The target is bacterial tRNA-guanine transglycosylase.

Target sequence: MYATLDFSVPMLPENKPRYLMGVGDPDDLCEAITRGIDIFDCVIPTRLARHGTALTADGRLNMRNARFIHDTQPLEHGCDCYACQNFTRAYIRHLVAAKELLAHYLLSVHNIRFLIRHVQSMRQAIIEGRLETYTSEFLNRFMKKPA

Starting binder sequence: QYDLVIIAINRRNPKKFPVFVFRIRYGEDDFDKVREEISRIIDFVYDRINSDEDYDGTFFYDIDV

This is the structural model for those sequences.
Amino acid sequence: MYATLDFSVPMLPENKPRYLMGVGDPDDLCEAITRGIDIFDCVIPTRLARHGTALTADGRLNMRNARFIHDTQPLEHGCDCYACQNFTRAYIRHLVAAKELLAHYLLSVHNIRFLIRHVQSMRQAIIEGRLETYTSEFLNRFMKKPA
Amino acid sequence: QYDLVIIAINRRNPKKFPVFVFRIRYGEDDFDKVREEISRIIDFVYDRINSDEDYDGTFFYDIDV
Repeated sequence: MYATLDFSVPMLPENKPRYLMGVGDPDDLCEAITRGIDIFDCVIPTRLARHGTALTADGRLNMRNARFIHDTQPLEHGCDCYACQNFTRAYIRHLVAAKELLAHYLLSVHNIRFLIRHVQSMRQAIIEGRLETYTSEFLNRFMKKPA
Repeated sequence: QYDLVIIAINRRNPKKFPVFVFRIRYGEDDFDKVREEISRIIDFVYDRINSDEDYDGTFFYDIDV
């Protein structure tokens, strides 16, 4: 994928949006935006939510994991989404284990907000001429925590 | 119900183009309708990239198919 993007992007018309289908992982977004892609088809945040997974700056959280049973933190510290403002990891873990539809809703709300904020940050980093610094720091943090 | 989230920026001229977010909600038999909405979104973004209008902020569109 990335090698193909390197070759193709300089040949695309300047005045047309560059669209890449099926890209929604935070690390793939970093690479795609770096290489000049404008439009992203992001099914990943809601698919991850259906499987009980939350996106954070420190990587993915599998909410089925027993380590969250007593974890009273939000899904992600500092997140302003409805789920992080109103519910703990412990509560969401309980919903996931009980297969409640609310779990999917709360995780979707959070995962979508996470990706929007990530893209907003990359846009601002491009404006400020620091995209490479932003993506390097993000990827070092996001990819460092093994599941 | 399924969700598809499409996010659009202008990578090459970001100051003049905001972040657009399109959330498409659809059912299992709706993928032809979803494809039509994606086509409309691509046309919308294309028109805005080629517009002289300045856009600022983040714009959210909810689409129920």

All structures and effects described here are computed predictions, and none was measured in a lab.

Problem: In the starting binder, Leu4 rests on target Asp41 and Val43, Val21 on target Ile116, and Arg23 on target Ile112. Binder Arg12 forms salt bridges with target Glu14 and Asp38 and hydrogen bonds to the target backbone. Would p.Leu4Phe, p.Arg12Met, p.Val21Ile and p.Arg23Trp together hurt binding?

Solution: Yes, they are predicted to hurt, so the starting binder remains the working design. Phe4 and Ile21 keep the old partners and Trp23 adds target Thr46 and Ser108, but Met12 makes no lasting contact. Losing the Arg12 network is a plausible cause, though this mutant does not isolate it.

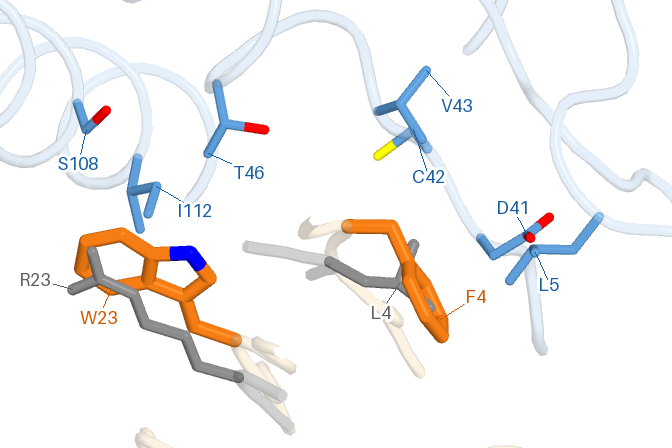
p.Leu4Phe and p.Arg23Trp near target Asp41, Val43, Thr46, Ser108 and Ile112, with old side chains gray, new ones orange and target residues blue. These views use one predicted model apiece and draw its polar contacts as dashes; some don't hold up in repeat predictions, and the text doesn't count them.

Problem: Binder Leu4 lies against target Asp41 and Val43, and Ile9 against target Ile33 and Asp38, while Ile6 and Asn10 only graze the target. Is binding lower or higher after p.Leu4Asn, p.Ile6Val, p.Ile9Tyr and p.Asn10His?

Solution: Lower, by prediction, and the mutant is dropped. Asn4 hydrogen bonds to target Asp41 and Cys42, Val6 meets target Asp41, Tyr9 adds target Ile37 and Phe40, and His10 stays peripheral. The added contacts do not explain the loss, although tyrosine may fit poorly where isoleucine sat.

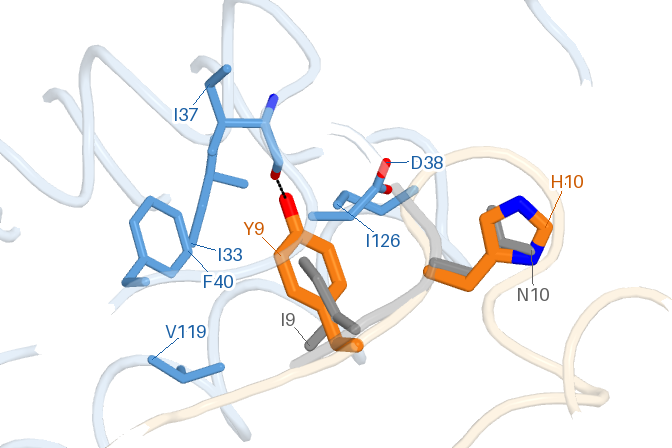
p.Ile9Tyr and p.Asn10His beside target Ile33, Ile37, Asp38 and Phe40.

Problem: Arg23, on the binder's second strand, leans on target Ile112. How does p.Arg23Phe change affinity?

Solution: It probably leaves the modelled affinity unchanged, and Arg23 stays. Phe23 touches the same isoleucine, suggesting that arginine's hydrocarbon stem serves about as well here as a ring.

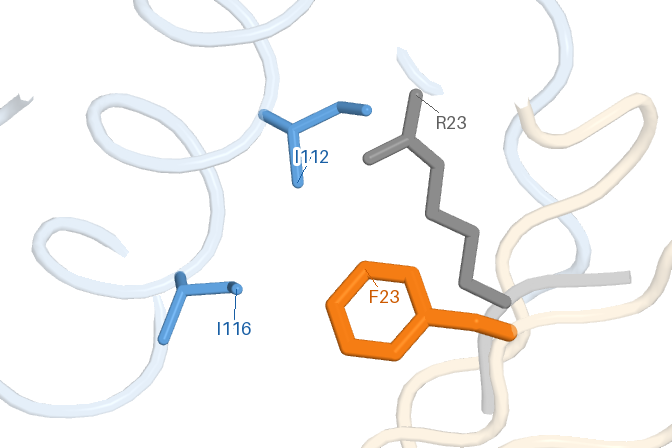
p.Arg23Phe beside target Ile112 and Ile116.

Problem: Ile7, on the binder's first strand, pairs its backbone with target Phe40 and sets its side chain against target Cys42 and Val119. Would p.Ile7Gly hurt how the binder sticks?

Solution: Yes, it is expected to, and Ile7 is retained. Gly7 keeps the backbone hydrogen bond but has no side chain to pack. Strand pairing seems to need that hydrophobic support, and glycine may also loosen the strand.

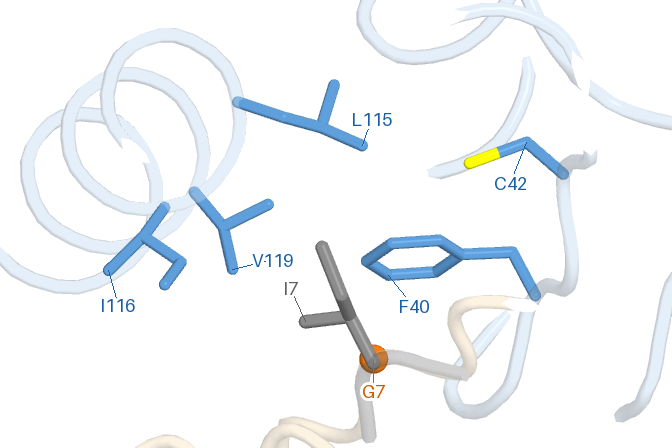
p.Ile7Gly among target Phe40, Cys42, Leu115 and Val119.

Problem: Binder Ile9 contacts target Ile33 and Asp38, and Pro14 contacts target Arg123, Ile126 and Ile127. On the binder's helix, Val45 and Ile49 share target Pro17, with Val45 also reaching target Ile39. Is binding lower or higher after p.Ile9Glu, p.Pro14Gln, p.Val45Ile and p.Ile49Leu?

Solution: Far lower in the prediction, so none is kept. The binder cannot be placed reliably, leaving no new contacts to read. Polar side chains at the largely hydrophobic sites of Ile9 and Pro14 are suspects, but the mutations cannot be separated here.

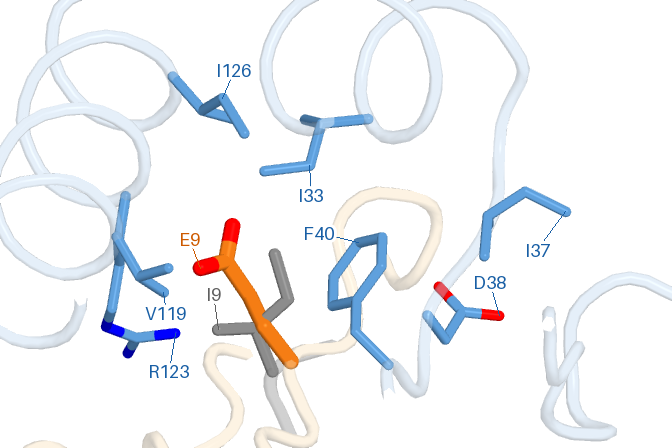
p.Ile9Glu near target Ile33, Asp38, Phe40 and Ile126.

Problem: Ile9, just past the binder's first strand, touches target Ile33 and shares a backbone hydrogen bond with target Asp38. How does p.Ile9Phe alone change affinity?

Solution: It probably lowers the computed affinity, and Ile9 stays. Phe9 keeps the backbone bond and spreads across target Ile33, Phe40, Val119 and Ile126, while binder Asp3 and Val19 lose some packing. The larger ring may fit only by shifting the rest of the binder.

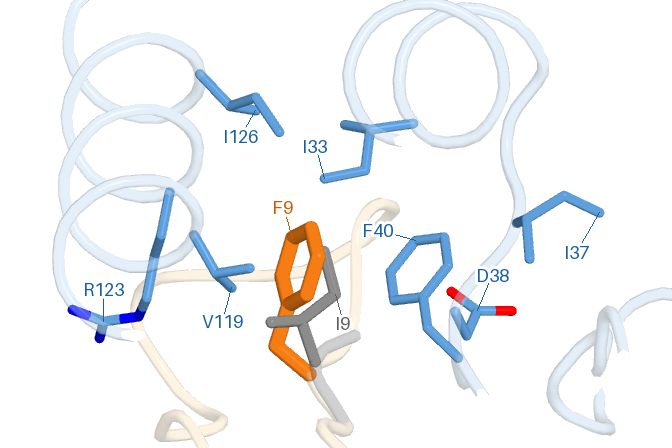
p.Ile9Phe among target Ile33, Phe40, Val119 and Ile126.

Problem: Pro14, in a binder loop, nestles against target Ile126 and Ile127 while its backbone hydrogen bonds to target Arg123. Would p.Pro14Trp hurt binding?

Solution: Yes, it is predicted to hurt badly, and it is discarded. No dependable bound arrangement emerges, as with the mutant carrying Gln14. Proline's compact, rigid ring may shape this loop in a way neither replacement can.

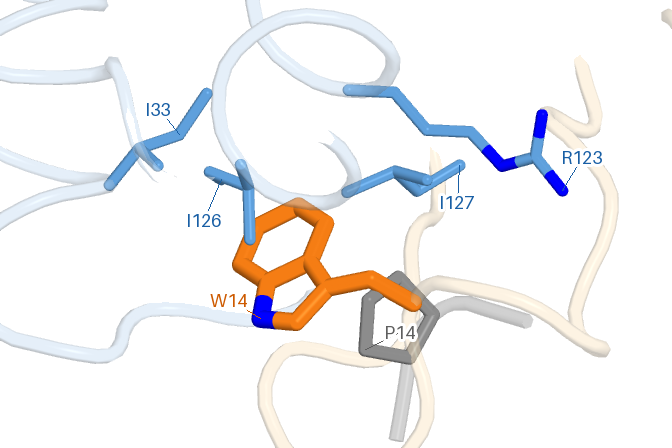
p.Pro14Trp beside target Arg123, Ile126 and Ile127.

Problem: Phe17, in the same binder loop, contacts the target only through a backbone hydrogen bond to Arg123. Is binding lower or higher after p.Phe17Glu?

Solution: Much lower, as modelled, so Phe17 remains. The binder's position becomes uncertain, and the old contact does not explain why. The ring may support the binder's own fold, which a charged glutamate would do poorly.

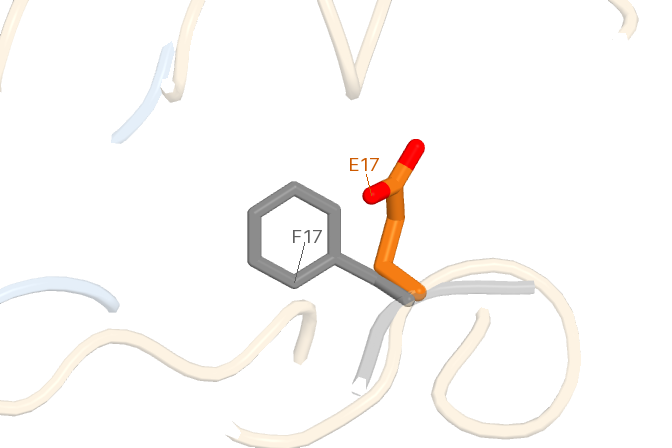
p.Phe17Glu, with no target residue near enough to be drawn.

Problem: Val5, on the binder's first strand, pairs with the backbone of target Cys42 and touches target Ile112. How does p.Val5Met change affinity?

Solution: Predicted affinity is essentially unchanged, and the working design keeps Val5. Met5 preserves both contacts and adds packing against target Cys42. There appears to be room for a longer hydrophobic side chain, but little reward.

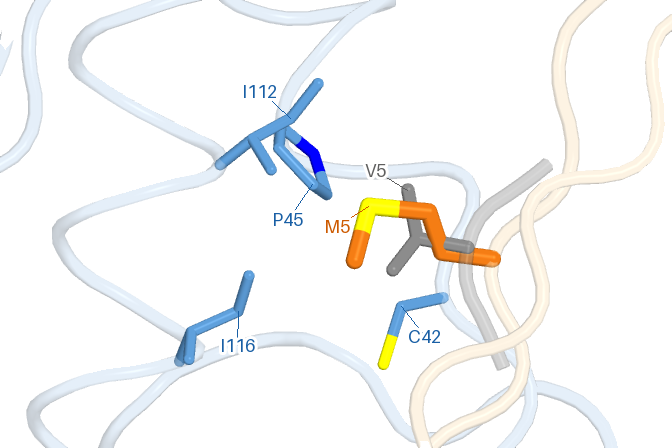
p.Val5Met near target Cys42, Pro45 and Ile112.

Problem: Binder Asp3 sits against target Thr46 and hydrogen bonds to it through its own backbone. Would p.Asp3Thr hurt binding?

Solution: No, the prediction shows no real effect, and Asp3 stays. Thr3 only brushes that threonine, while binder Ile7 and Ile9 pick up target Ile116 and Phe40, respectively. This edge contact may matter little, or the gains may offset it.

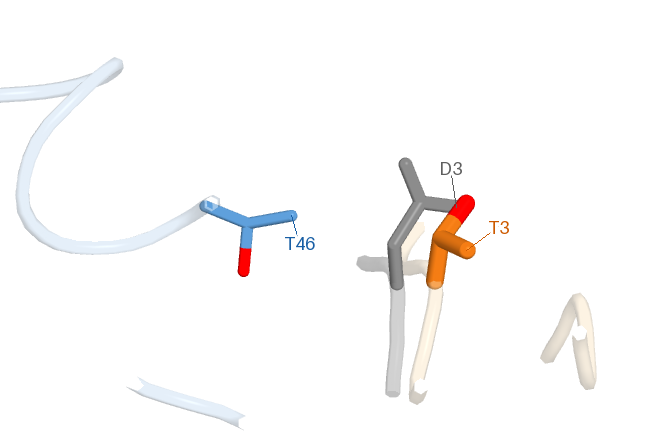
p.Asp3Thr beside target Thr46.

Problem: Binder Arg11 engages target Ile33, Gly36, Asp38 and Ile126, and Arg12 bridges to target Glu14 and Asp38. Binder Leu4 covers target Asp41 and Val43, and Arg23 meets target Ile112. Is binding lower or higher after p.Leu4Val, p.Arg11Asn, p.Arg12Tyr and p.Arg23Phe?

Solution: Lower, by computation, and the mutant is set aside. Val4 and Tyr12 hardly reach the target, Asn11 bonds to target Ile37 but gives up Ile33 and Ile126, and Phe23 keeps the old partner. Since p.Arg23Phe was neutral alone, the cost probably lies among the other mutations, perhaps in the lost loop arginines.

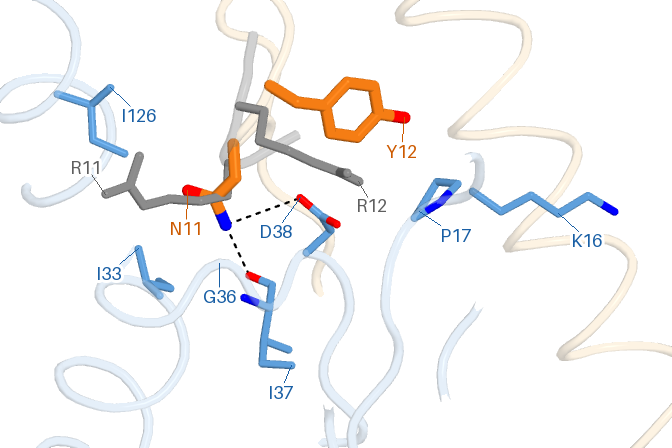
p.Arg11Asn and p.Arg12Tyr near target Pro17, Gly36, Ile37 and Asp38.

Problem: Tyr46, on the binder's helix, lies across target Lys16 and Pro17. How does p.Tyr46Glu change affinity?

Solution: It probably raises the modelled affinity, and this mutant becomes the working design. Glu46 still touches target Pro17 and now forms a salt bridge with target Lys16. A complementary charge seems to suit that lysine better than an aromatic ring does.

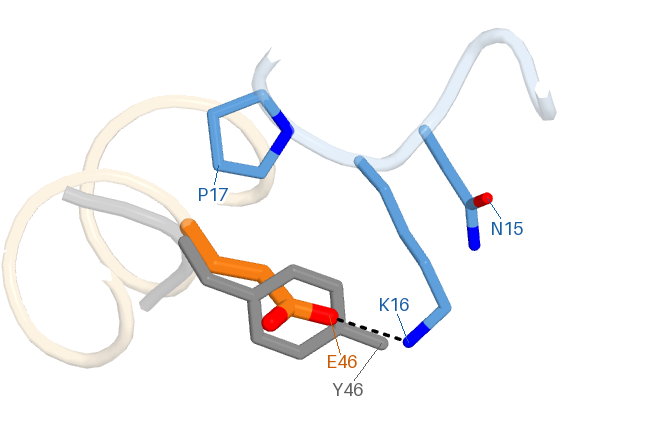
p.Tyr46Glu beside target Asn15, Lys16 and Pro17.

Problem: One helical turn along, binder Ile49 also rests on target Pro17. Would p.Ile49Met hurt binding?

Solution: No, it is actually predicted to help, and Met49 joins Glu46 in the working design. Met49 touches the same proline, and binder Asn50 loses a hydrogen bond to target Asn15, so the contacts do not account for the gain. Flexible, unbranched methionine may settle more comfortably against the ring.

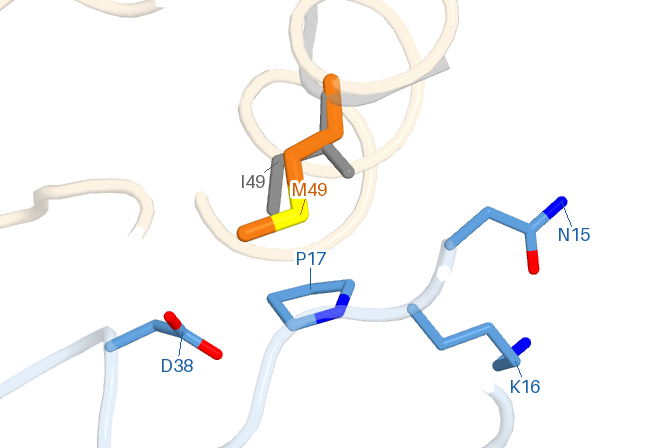
p.Ile49Met near target Asn15, Lys16, Pro17 and Asp38.

Problem: Binder Ala8 skims target Asp38 and Ile39, Ile9 contacts target Ile33 and Asp38, and Glu46 pairs with target Lys16. Binder Tyr26 has no stable target partner. Is binding lower or higher after p.Ala8Val, p.Ile9Met, p.Tyr26Phe and p.Glu46Asp?

Solution: Far lower, as predicted affinity goes, and the working design stands. Val8 meets target Ile39, Met9 extends to target Val119, Arg123 and Ile126, Phe26 stays clear, and Asp46 keeps the salt bridge. Binder Arg11 loses its packing against target Ile33 and Gly36 and its bond to target Asp38. Changes at binder positions 8 and 9 may displace the loop, though no single mutation can be blamed.

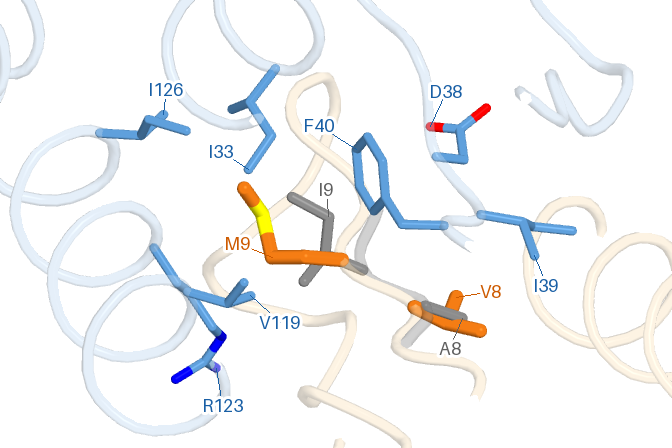
p.Ile9Met and p.Ala8Val among target Ile33, Ile39, Val119, Arg123 and Ile126.

Problem: Binder Arg12 bonds to the backbone of target Pro13, Glu14 and Lys16 and bridges to target Asp38, while Val45 covers target Pro17 and Ile39. Binder Asp3 now only grazes target Thr46, and binder Asn13 has no regular contact. How do p.Asp3Ser, p.Arg12Asn, p.Asn13Glu and p.Val45Gly change affinity?

Solution: They are expected to lower it sharply, and none is carried forward. Ser3 makes a backbone bond to target Thr46, but Asn12 and Glu13 hold nothing steadily and Gly45 scarcely reaches target Pro17. Removing the arginine network and helix packing together probably weakens two anchors at once.

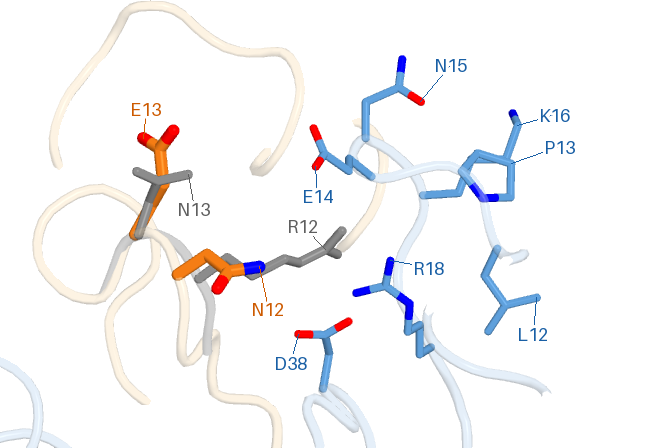
p.Arg12Asn and p.Asn13Glu near target Pro13, Glu14, Lys16 and Asp38.

Problem: Ala8, on the binder's first strand, makes only glancing contact with target Asp38 and Ile39. Would p.Ala8Phe hurt binding?

Solution: Yes, it is predicted to, so Ala8 stays. Phe8 presses on target Asp38, but binder Ile9 loses its packing there and binder Arg11 lets go of target Ile33. The mutant carrying Val8 also disturbed Arg11, suggesting that bulk here pushes the adjoining loop out of place.

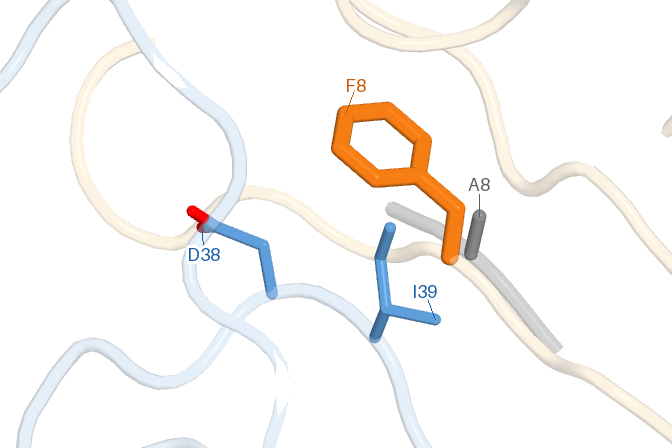
p.Ala8Phe beside target Asp38 and Ile39.

Problem: In the working design, Tyr2 has no lasting target contact and Pro18 just brushes target Arg123. Binder Val21 touches target Ile116, and Thr58, on the third strand, hydrogen bonds to target Gln120. Is binding lower or higher after p.Tyr2Asp, p.Pro18Gly, p.Val21Ala and p.Thr58Glu?

Solution: Higher, by prediction, and all four enter the working design. Asp2 forms a salt bridge with target Arg50 and touches target Val43 and Arg47. Glu58 bridges to target Arg113 while lying against target Ile116 and Gln120, and Gly18 and Ala21 keep the old contacts. The new charge pairs are the likeliest explanation, although neither is tested alone.

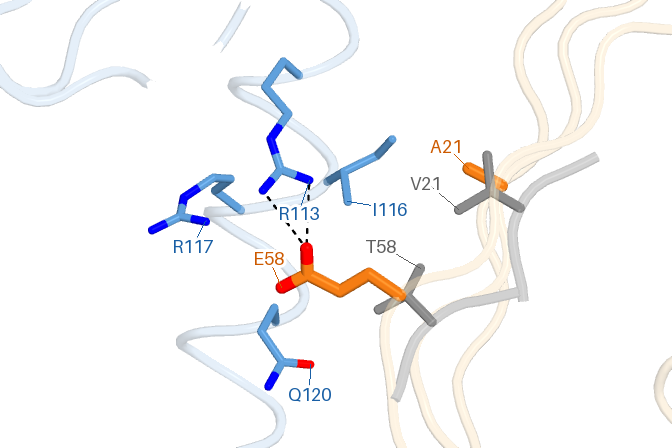
p.Thr58Glu and p.Val21Ala near target Arg113, Ile116, Arg117 and Gln120.

The best design overall carries p.Tyr2Asp, p.Pro18Gly, p.Val21Ala, p.Tyr46Glu, p.Ile49Met and p.Thr58Glu. It is predicted to bind far better than the starting binder, with a confidently modelled interface.

Final binder sequence: QDDLVIIAINRRNPKKFGVFAFRIRYGEDDFDKVREEISRIIDFVEDRMNSDEDYDGEFFYDIDV

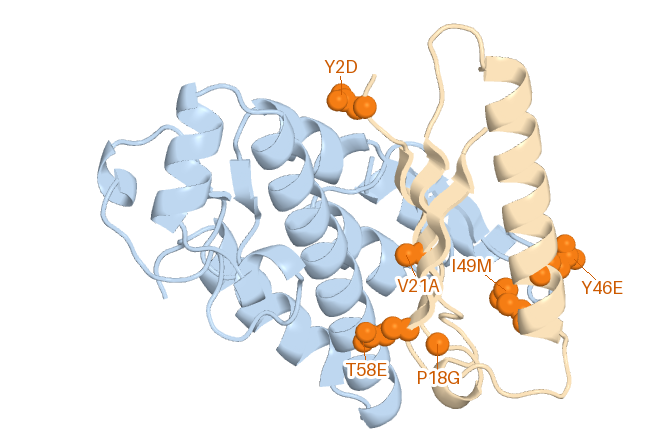
The whole final complex, with the target pale blue, the binder pale orange and side chains that differ from the start as orange spheres.

The predictions favor a binder whose Val5, Ile7 and Ile9 pair backbones with target Cys42, Phe40 and Asp38. Binder position 5 accepts valine or methionine, position 7 wants a hydrophobic side chain, position 8 does best small, and position 9 prefers isoleucine. In the following binder loop, they favor Arg11 and Arg12 for hydrogen bonds and salt bridges, Pro14 against target Ile126 and Ile127, and Phe17, perhaps for the fold.

Around this core, the predictions favor acidic side chains facing the target's basic ones: Glu46 opposite target Lys16 and, less certainly, Asp2 and Glu58 opposite target Arg50 and Arg113. Methionine at binder position 49 suits target Pro17, while positions 3 and 23 tolerate some change. They disfavor glycine at binder position 7, bulky rings at 8, 9 or 14, glutamate at 17, and combinations that remove the loop arginines, even when new contacts appear elsewhere.